Student: The target is a CdiI immunity protein domain-containing protein from Oceanospirillum, possibly just one domain of it. The site is mostly helical, with adjoining loops, and the binder is a nanobody, numbered sequentially along its chain.

Target sequence: MMYADLIDEVDFKELLISFGAPVSASNNLKECQQLVSDWLKTSPDMRKSVADGFNALEDSGNTLLPEIHDFIRDVLAESH

Starting nanobody: QVQLVESGGGLVQAGGSLRLSCAASGRTFSINMMGWFRQAPGKERDIVAAIILSDDSTYYADSVKGRFTISRDNAKNTVYLQMNSLKPEDTAVYYCNAISLSRGYGSSLVSWGQGTQVTVSS

A model of the two together, with the target as the first chain:
Amino acid sequence: MMYADLIDEVDFKELLISFGAPVSASNNLKECQQLVSDWLKTSPDMRKSVADGFNALEDSGNTLLPEIHDFIRDVLAESH
Amino acid sequence: QVQLVESGGGLVQAGGSLRLSCAASGRTFSINMMGWFRQAPGKERDIVAAIILSDDSTYYADSVKGRFTISRDNAKNTVYLQMNSLKPEDTAVYYCNAISLSRGYGSSLVSWGQGTQVTVSS
Repeated sequence: MMYADLIDEVDFKELLISFGAPVSASNNLKECQQLVSDWLKTSPDMRKSVADGFNALEDSGNTLLPEIHDFIRDVLAESH
Repeated sequence: QVQLVESGGGLVQAGGSLRLSCAASGRTFSINMMGWFRQAPGKERDIVAAIILSDDSTYYADSVKGRFTISRDNAKNTVYLQMNSLKPEDTAVYYCNAISLSRGYGSSLVSWGQGTQVTVSS
């Protein structure tokens, strides 16, 4: 109750995999960002689901690593 | 924490049907999305279908569109995968997952079930 959880790189990759993104645990975040961006250009059915999920994560009260926050911001900007 | 139990897998002839169930228990009030994945031997786990619990929006992999339907029972925290017109290439272990974005300290964002085997013979 007093503290939000930290969302680290491992947590975030598991979330991306769970959206169906074509990434794996061995990809670094930079690789994941490119793969997700390309995937969303060709998978319009998933754009809303991913955008809703990312926005909910940003609003959840969890602490995000700065690079994850930047990842989300950049991907959402490209999807528009 | 959330526990997921899959059921309904089995052996079926090509062209047949199966219905998978995934029952969620535990702290289910925080679940945002549930989905089905499958993994064939030597391959990575791939998404099959997903459902957003707030508005029942659905997603399907292209390989299953028109043949598979994801749905849920609002009262029972259960999602289903109706699989019709099954093909040998649908043979895999099927996993249910749940995403909880409003998690407490130490809780996982994603929960997985144990998996259920689906085997489609030609």

Tutor: All structures and outcomes here are unverified predictions from a model, not measurements. Each design mutates the best so far, the incumbent.

Student: Does N32F+Y105S+S107P leave the target bound more firmly than the starting nanobody does?

Tutor: Yes, more firmly, the model predicts, so it becomes the incumbent. In CDR1, Asn32 had no stable partner, whereas Phe32 lies against target Phe19, Asp52 and Gly53. In CDR3, Ser105 gives up the tyrosine's contact with target Asp5, and Pro107 only grazes the target. The pose shifts, losing salt bridges to target Lys48 and Asp45. The new aromatic contact plausibly helps, but the mutations aren't separated.

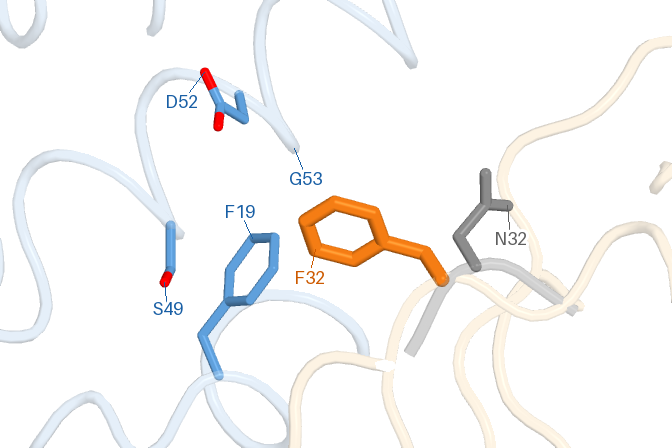
N32F beside target Phe19, Ser49, Asp52 and Gly53, with the old side chain gray, the new one orange and target residues blue. Each close-up shows one of several predicted models, with close polar atoms joined by dashes; a bond that most other predictions lack is treated as absent in the text.

Student: Does V110D weaken the interaction?

Tutor: Yes, it is predicted to. CDR3's Val110 rested against target Glu14 and Ser18. Aspartate hydrogen-bonds to Ser18 but brings a negative charge near Glu14, which also loses its hydrogen bond from binder Trp112. Repulsion may outweigh the gain here.

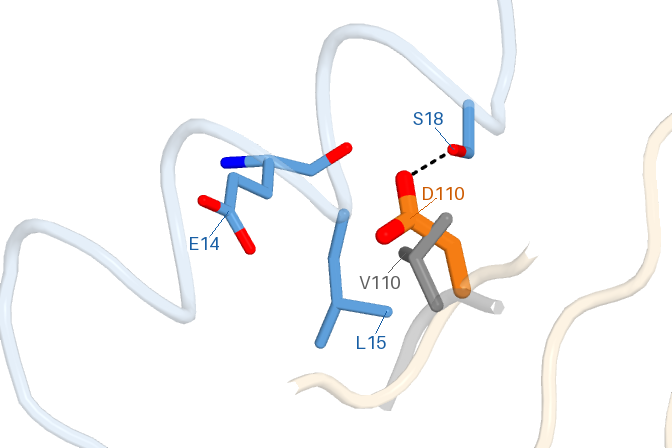
V110D beside target Glu14, Leu15 and Ser18.

Student: If we introduce L109G, should we expect improvement?

Tutor: No, expect a decline. Leu109 in CDR3 nestles among target Ile7, Leu15 and Leu57. Glycine has no side chain to cover that hydrophobic patch, and polar contacts regained elsewhere apparently don't compensate.

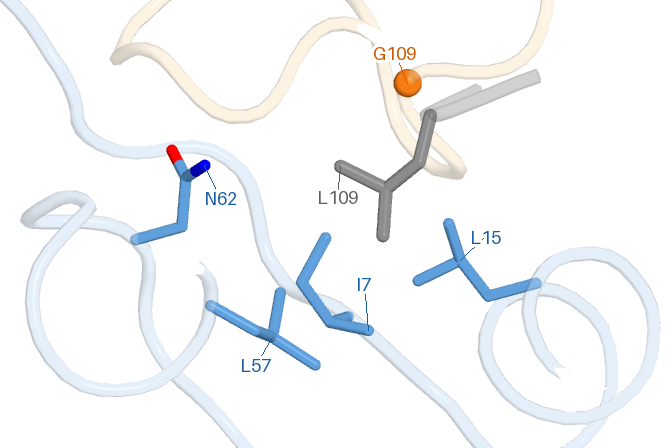
L109G beside target Ile7, Leu15 and Leu57.

Student: Is P107M+L109W+V110K better, worse or the same as the incumbent?

Tutor: Far worse, by prediction. The model cannot place this binder reliably, so there are no new contacts to read. Tryptophan might overfill the space Leu109 occupied, but any of these mutations could be responsible.

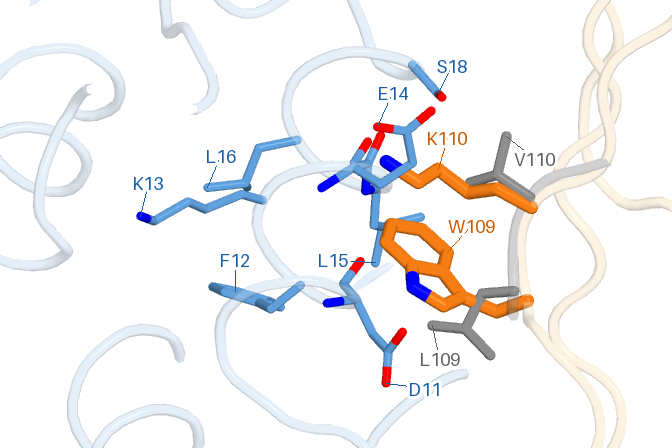
L109W and V110K laid onto the incumbent's pose, near target Asp11, Glu14, Leu15 and Ser18.

Student: What happens to binding with I99F+L101F+S105T+G106T?

Tutor: It probably deteriorates sharply, with no dependable pose predicted. In CDR3, Ile99 sat against target Leu15, Ser18 and Phe19, and Leu101 against Gly53, Ala56 and Leu57. Rings may be too bulky there, though the threonines could also disturb the loop.

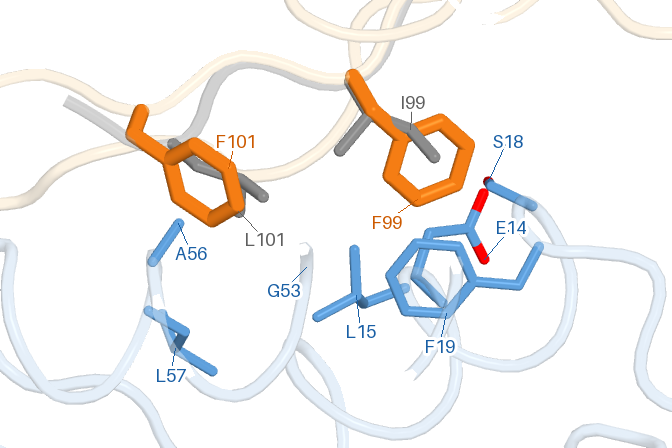
L101F and I99F laid onto the incumbent's pose, near target Leu15, Phe19, Gly53 and Ala56.

Student: I'm curious whether F32I holds the target more firmly.

Tutor: No, less firmly in the model. Isoleucine only brushes target Gly53 and Ala56, losing the ring's contacts with Phe19 and Asp52. This suggests that hydrophobicity alone is insufficient, and that phenylalanine's reach and flat face matter.

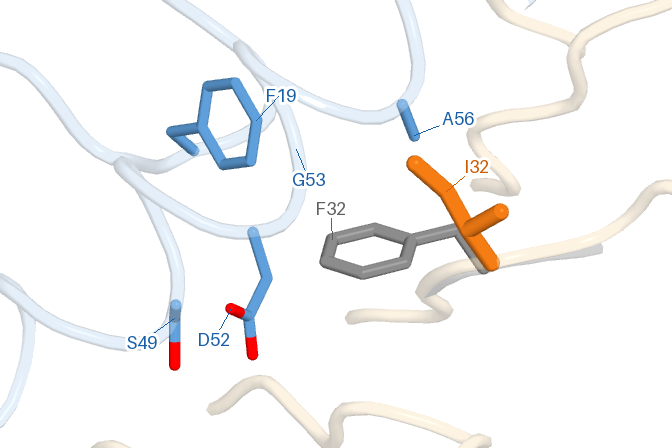
F32I beside target Phe19, Asp52, Gly53 and Ala56.

Student: Does L101M+R103S+P107A+L109I weaken the interaction?

Tutor: No, the predicted interaction is essentially unaffected, and the incumbent stays. Met101 keeps leucine's contacts and adds target Leu15, while Ile109 keeps Leu15 but loses Ile7 and Leu57. Ser103 and Ala107 make backbone hydrogen bonds with target Ser60 and Asp5, respectively. Gains and losses may cancel.

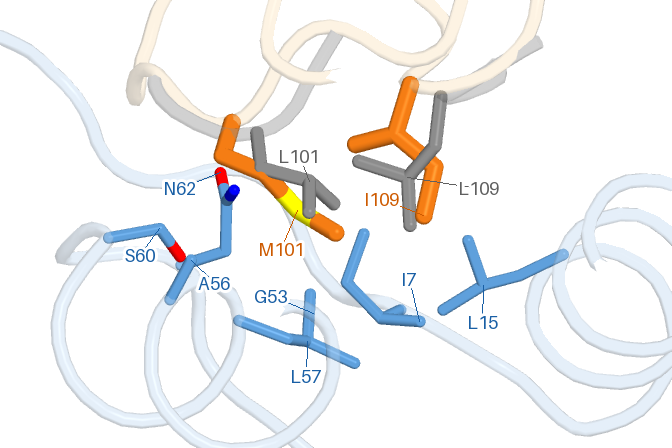
L101M and L109I beside target Ile7, Leu15, Ala56 and Leu57.

Student: Should we expect F32I+M33I+I99M to improve the binder?

Tutor: No, expect a steep decline, with no trustworthy pose. All the original residues touched target Phe19, so its surroundings change together. F32I was already unfavorable alone, and the others' share is unknown.

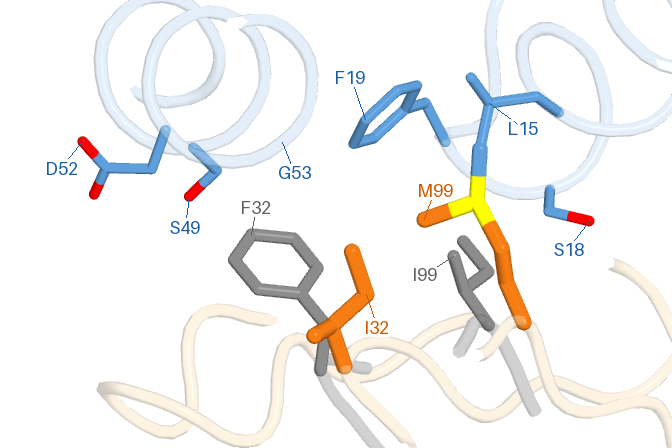
I99M and F32I near target Leu15, Ser18, Phe19 and Gly53.

Student: How does L101R+G106P compare with the incumbent?

Tutor: It is predicted to be much worse, and no binding arrangement is convincing. Arginine puts a charge where leucine met the nonpolar surface of target Gly53, Ala56 and Leu57, while proline restricts a flexible CDR3 backbone. Either could be costly.

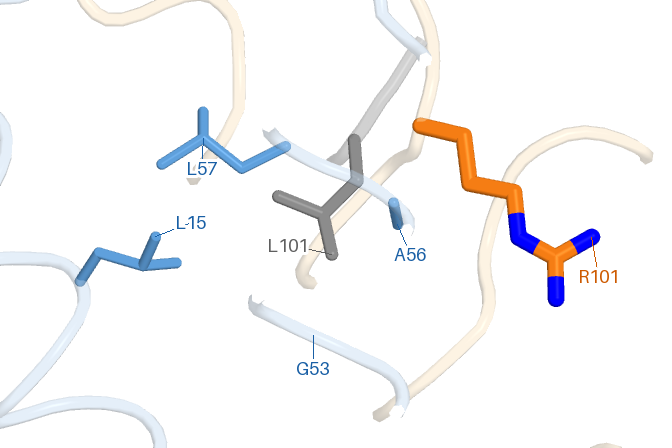
L101R near target Leu15, Gly53, Ala56 and Leu57.

Student: What happens when the binder carries I52F?

Tutor: Modelled binding deteriorates. This CDR2 position contacts target Ser49 with either side chain, while binder Leu101 loses target Gly53 and binder Leu109 loses target Leu15. The larger ring may nudge the binder out of register.

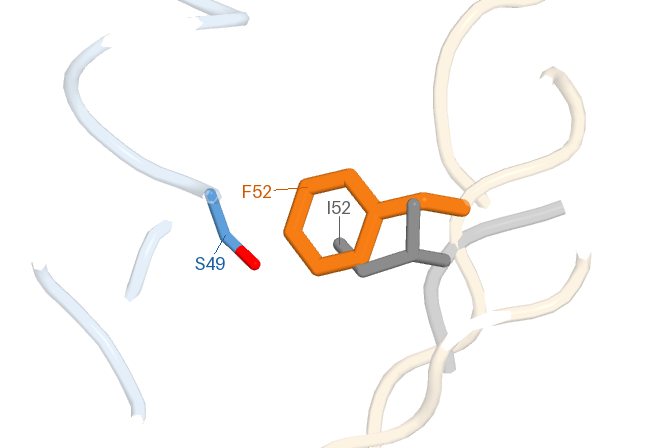
I52F beside target Ser49.

Student: Does L101I leave the target bound more firmly?

Tutor: Yes, the prediction is firmer binding, making this the incumbent. Isoleucine keeps target Gly53 and Ala56 but loses Leu57. Meanwhile, binder Ser102 and Gly106 gain backbone hydrogen bonds with target Asn62 and Ala4, respectively. Branching nearer the backbone may seat CDR3 better.

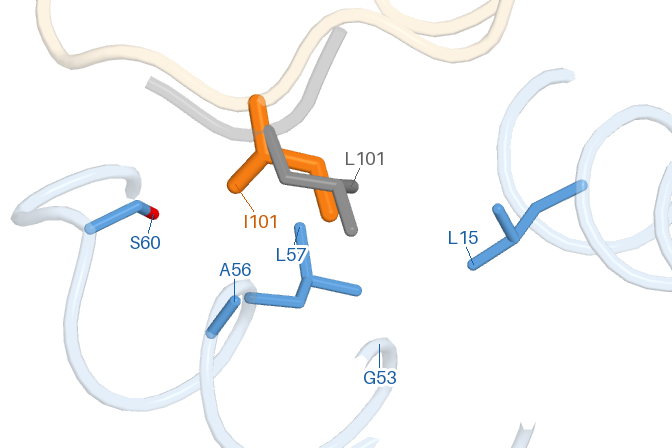
L101I beside target Gly53, Ala56 and Leu57.

Student: Does R103S+V110D weaken the interaction?

Tutor: Yes, in the model it does. Ser103 turns a glancing contact with target Ser60 into a backbone hydrogen bond, but binder Gly106 loses its bond to target Ala4. Asp110 again approaches target Glu14, a plausible cost given its earlier result alone.

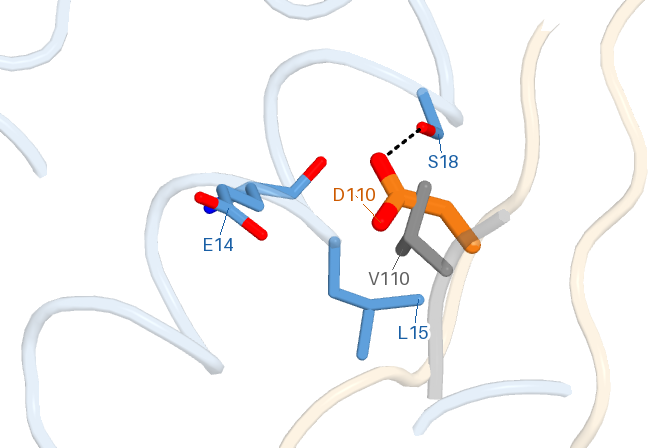
V110D beside target Glu14, Leu15 and Ser18.

Student: If we introduce F32G+S102N, should the binder improve?

Tutor: No, expect a large decline, with the pose left uncertain. Glycine removes the ring that met target Phe19, Asp52 and Gly53. I suspect that loss, since Ser102 bonded through its backbone, but asparagine's effect isn't isolated.

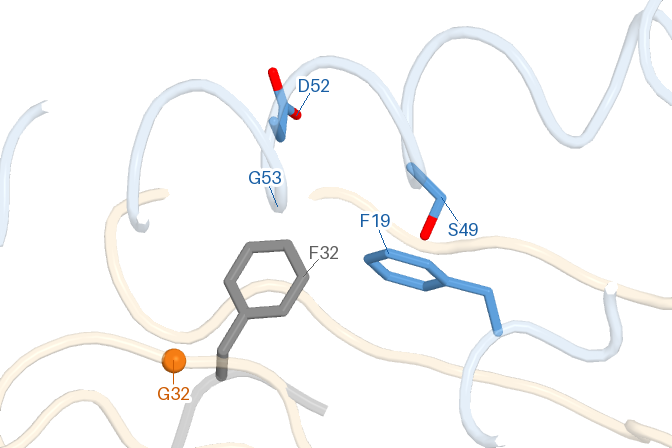
F32G near target Phe19, Asp52 and Gly53.

Student: Is I52V+G106R+P107A better, worse or the same?

Tutor: About the same in the prediction, so the incumbent stands. Val52 loosens contact with target Ser49, Arg106 keeps the backbone bond to target Ala4 and leans against it, and Ala107 loses proline's faint contacts. These positions seem fairly tolerant.

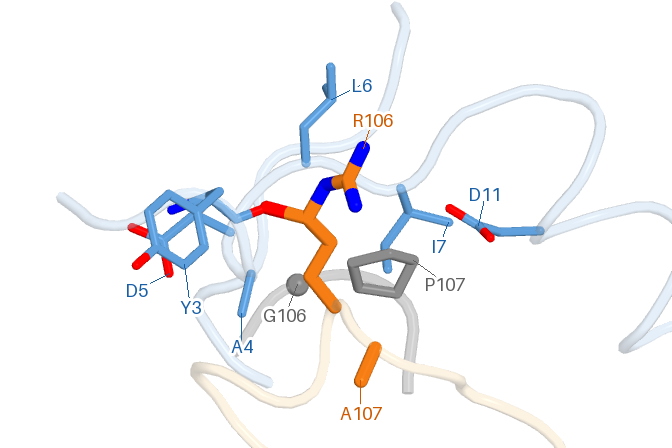
G106R and P107A near target Tyr3, Ala4, Asp5 and Asp11.

Student: What happens to binding with M33R+I52V+S100I+V110D?

Tutor: Predicted binding improves, and all these mutations carry forward. In CDR1, Arg33 keeps methionine's contact with target Phe19 and adds hydrogen bonds to the backbone of Ser18 and Phe19. Binder Asp55 regains its salt bridge with target Lys48. Val52 only skims target Ser49, Ile100 has no stable partner, and Asp110 bonds to target Ser18 while still near Glu14. Arginine, whose tip suits backbone carbonyls, may offset that repulsion, but nothing isolates it.

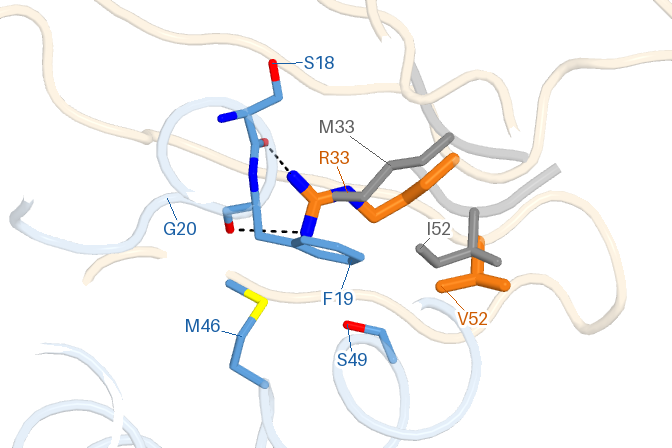
M33R and I52V beside target Ser18, Phe19, Gly20 and Ser49.

Student: Would R33K+D55N+S105R hold the target more firmly?

Tutor: No, far less firmly by prediction, and the model settles on no reliable complex. Lysine lacks arginine's broad hydrogen-bonding tip, and neutral Asn55 in CDR2 cannot form the salt bridge with target Lys48. Arg105 also adds bulk near target Asn62, so the cause remains open.

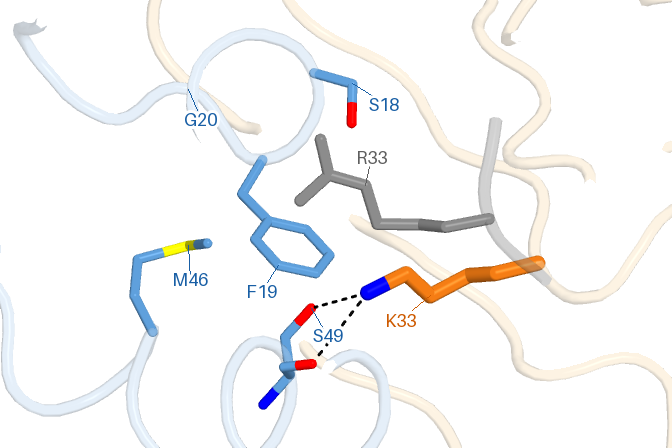
R33K near target Ser18, Phe19, Gly20 and Ser49.

Student: Does F32A+Y59R weaken the interaction?

Tutor: Yes, greatly, the model suggests, leaving no credible pose. Both mutations remove aromatic rings: Phe32 beside target Phe19, and CDR2's Tyr59 against target Asp45 and Met46. Their separate costs are unknown.

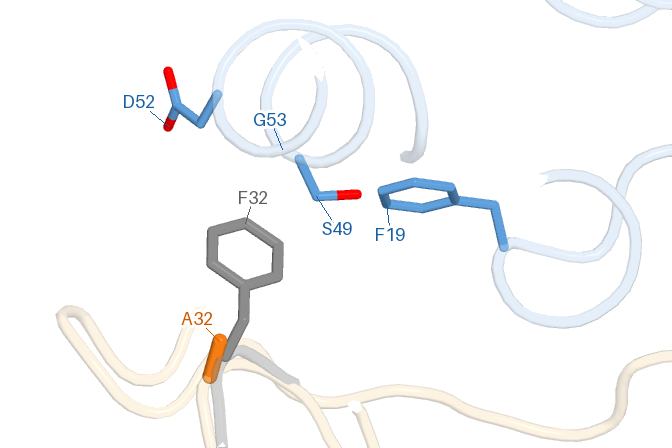
F32A laid onto the incumbent's pose, near target Phe19, Asp52 and Gly53.

Student: Should we expect improvement from F29D+S108N?

Tutor: Yes, improvement is expected, and this becomes the incumbent. Neither position 29 in CDR1 nor 108 in CDR3 holds a stable target contact before or after, and binder Leu109 even loses target Leu57. The contacts don't explain the gain.

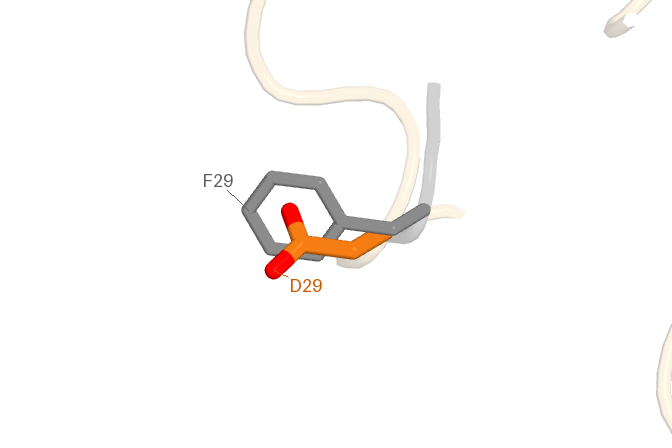
F29D, with no target residue close enough to be drawn.

Student: Is N97F+S102D+L109M better, worse or the same?

Tutor: Much worse in the prediction, with no secure placement. Phenylalanine cannot make the side-chain hydrogen bond that CDR3's Asn97 offered target Ser18. Asp102 adds charge near target Asn62, and Met109 alters the contact with target Ile7, Asp11 and Leu15. Any could contribute.

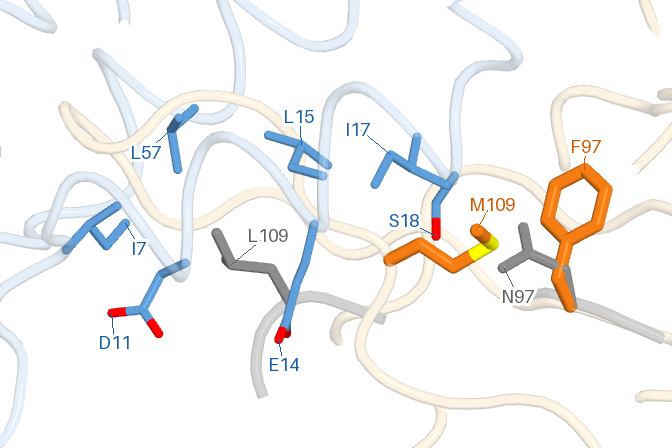
L109M and N97F laid onto the incumbent's pose, near target Ile7, Asp11, Leu15 and Ser18.

Student: Which design comes out best overall?

Tutor: The one carrying F29D+N32F+M33R+I52V+S100I+L101I+Y105S+S107P+S108N+V110D. It is predicted to be far better than the start, with a confidently modelled interface.

Final nanobody: QVQLVESGGGLVQAGGSLRLSCAASGRTDSIFRMGWFRQAPGKERDIVAAIVLSDDSTYYADSVKGRFTISRDNAKNTVYLQMNSLKPEDTAVYYCNAIIISRGSGPNLDSWGQGTQVTVSS

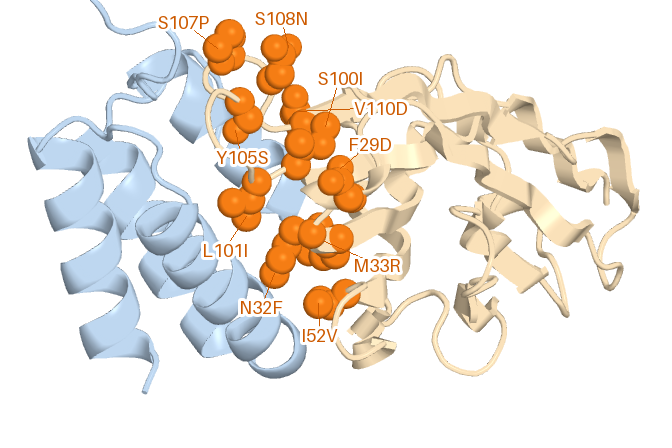
The whole final complex, with the target pale blue, the binder pale orange and side chains differing from the start as orange spheres.

Student: So what does this target want from a binder?

Tutor: The predictions favor a fitted hydrophobic center: binder Phe32 against target Phe19 and Gly53, Ile101 against Gly53 and Ala56, and Leu109 against Ile7 and Leu15. Single mutations support those choices. Binder Ile99 also covers target Leu15 and Phe19, though it never changes alone.

Around that center, with less direct evidence, they favor binder Arg33 bonding to the backbone of target Ser18 and Phe19, Asn97 bonding to Ser18, and Tyr59 against Asp45 and Met46. Binder Asp55 and Lys65 supply opposite charges for target Lys48 and Asp45, respectively, while the CDR3 backbone bonds to target Asn62.

They disfavor shrinking binder Phe32, stripping the side chain from 109 or putting a ring at 52. Extra bulk at 99, 101 or 109 and charge at 101 are suspect, but appear only in combinations. Aspartate at 110, near target Glu14, survives in the best design, yet on its own it is predicted to weaken binding.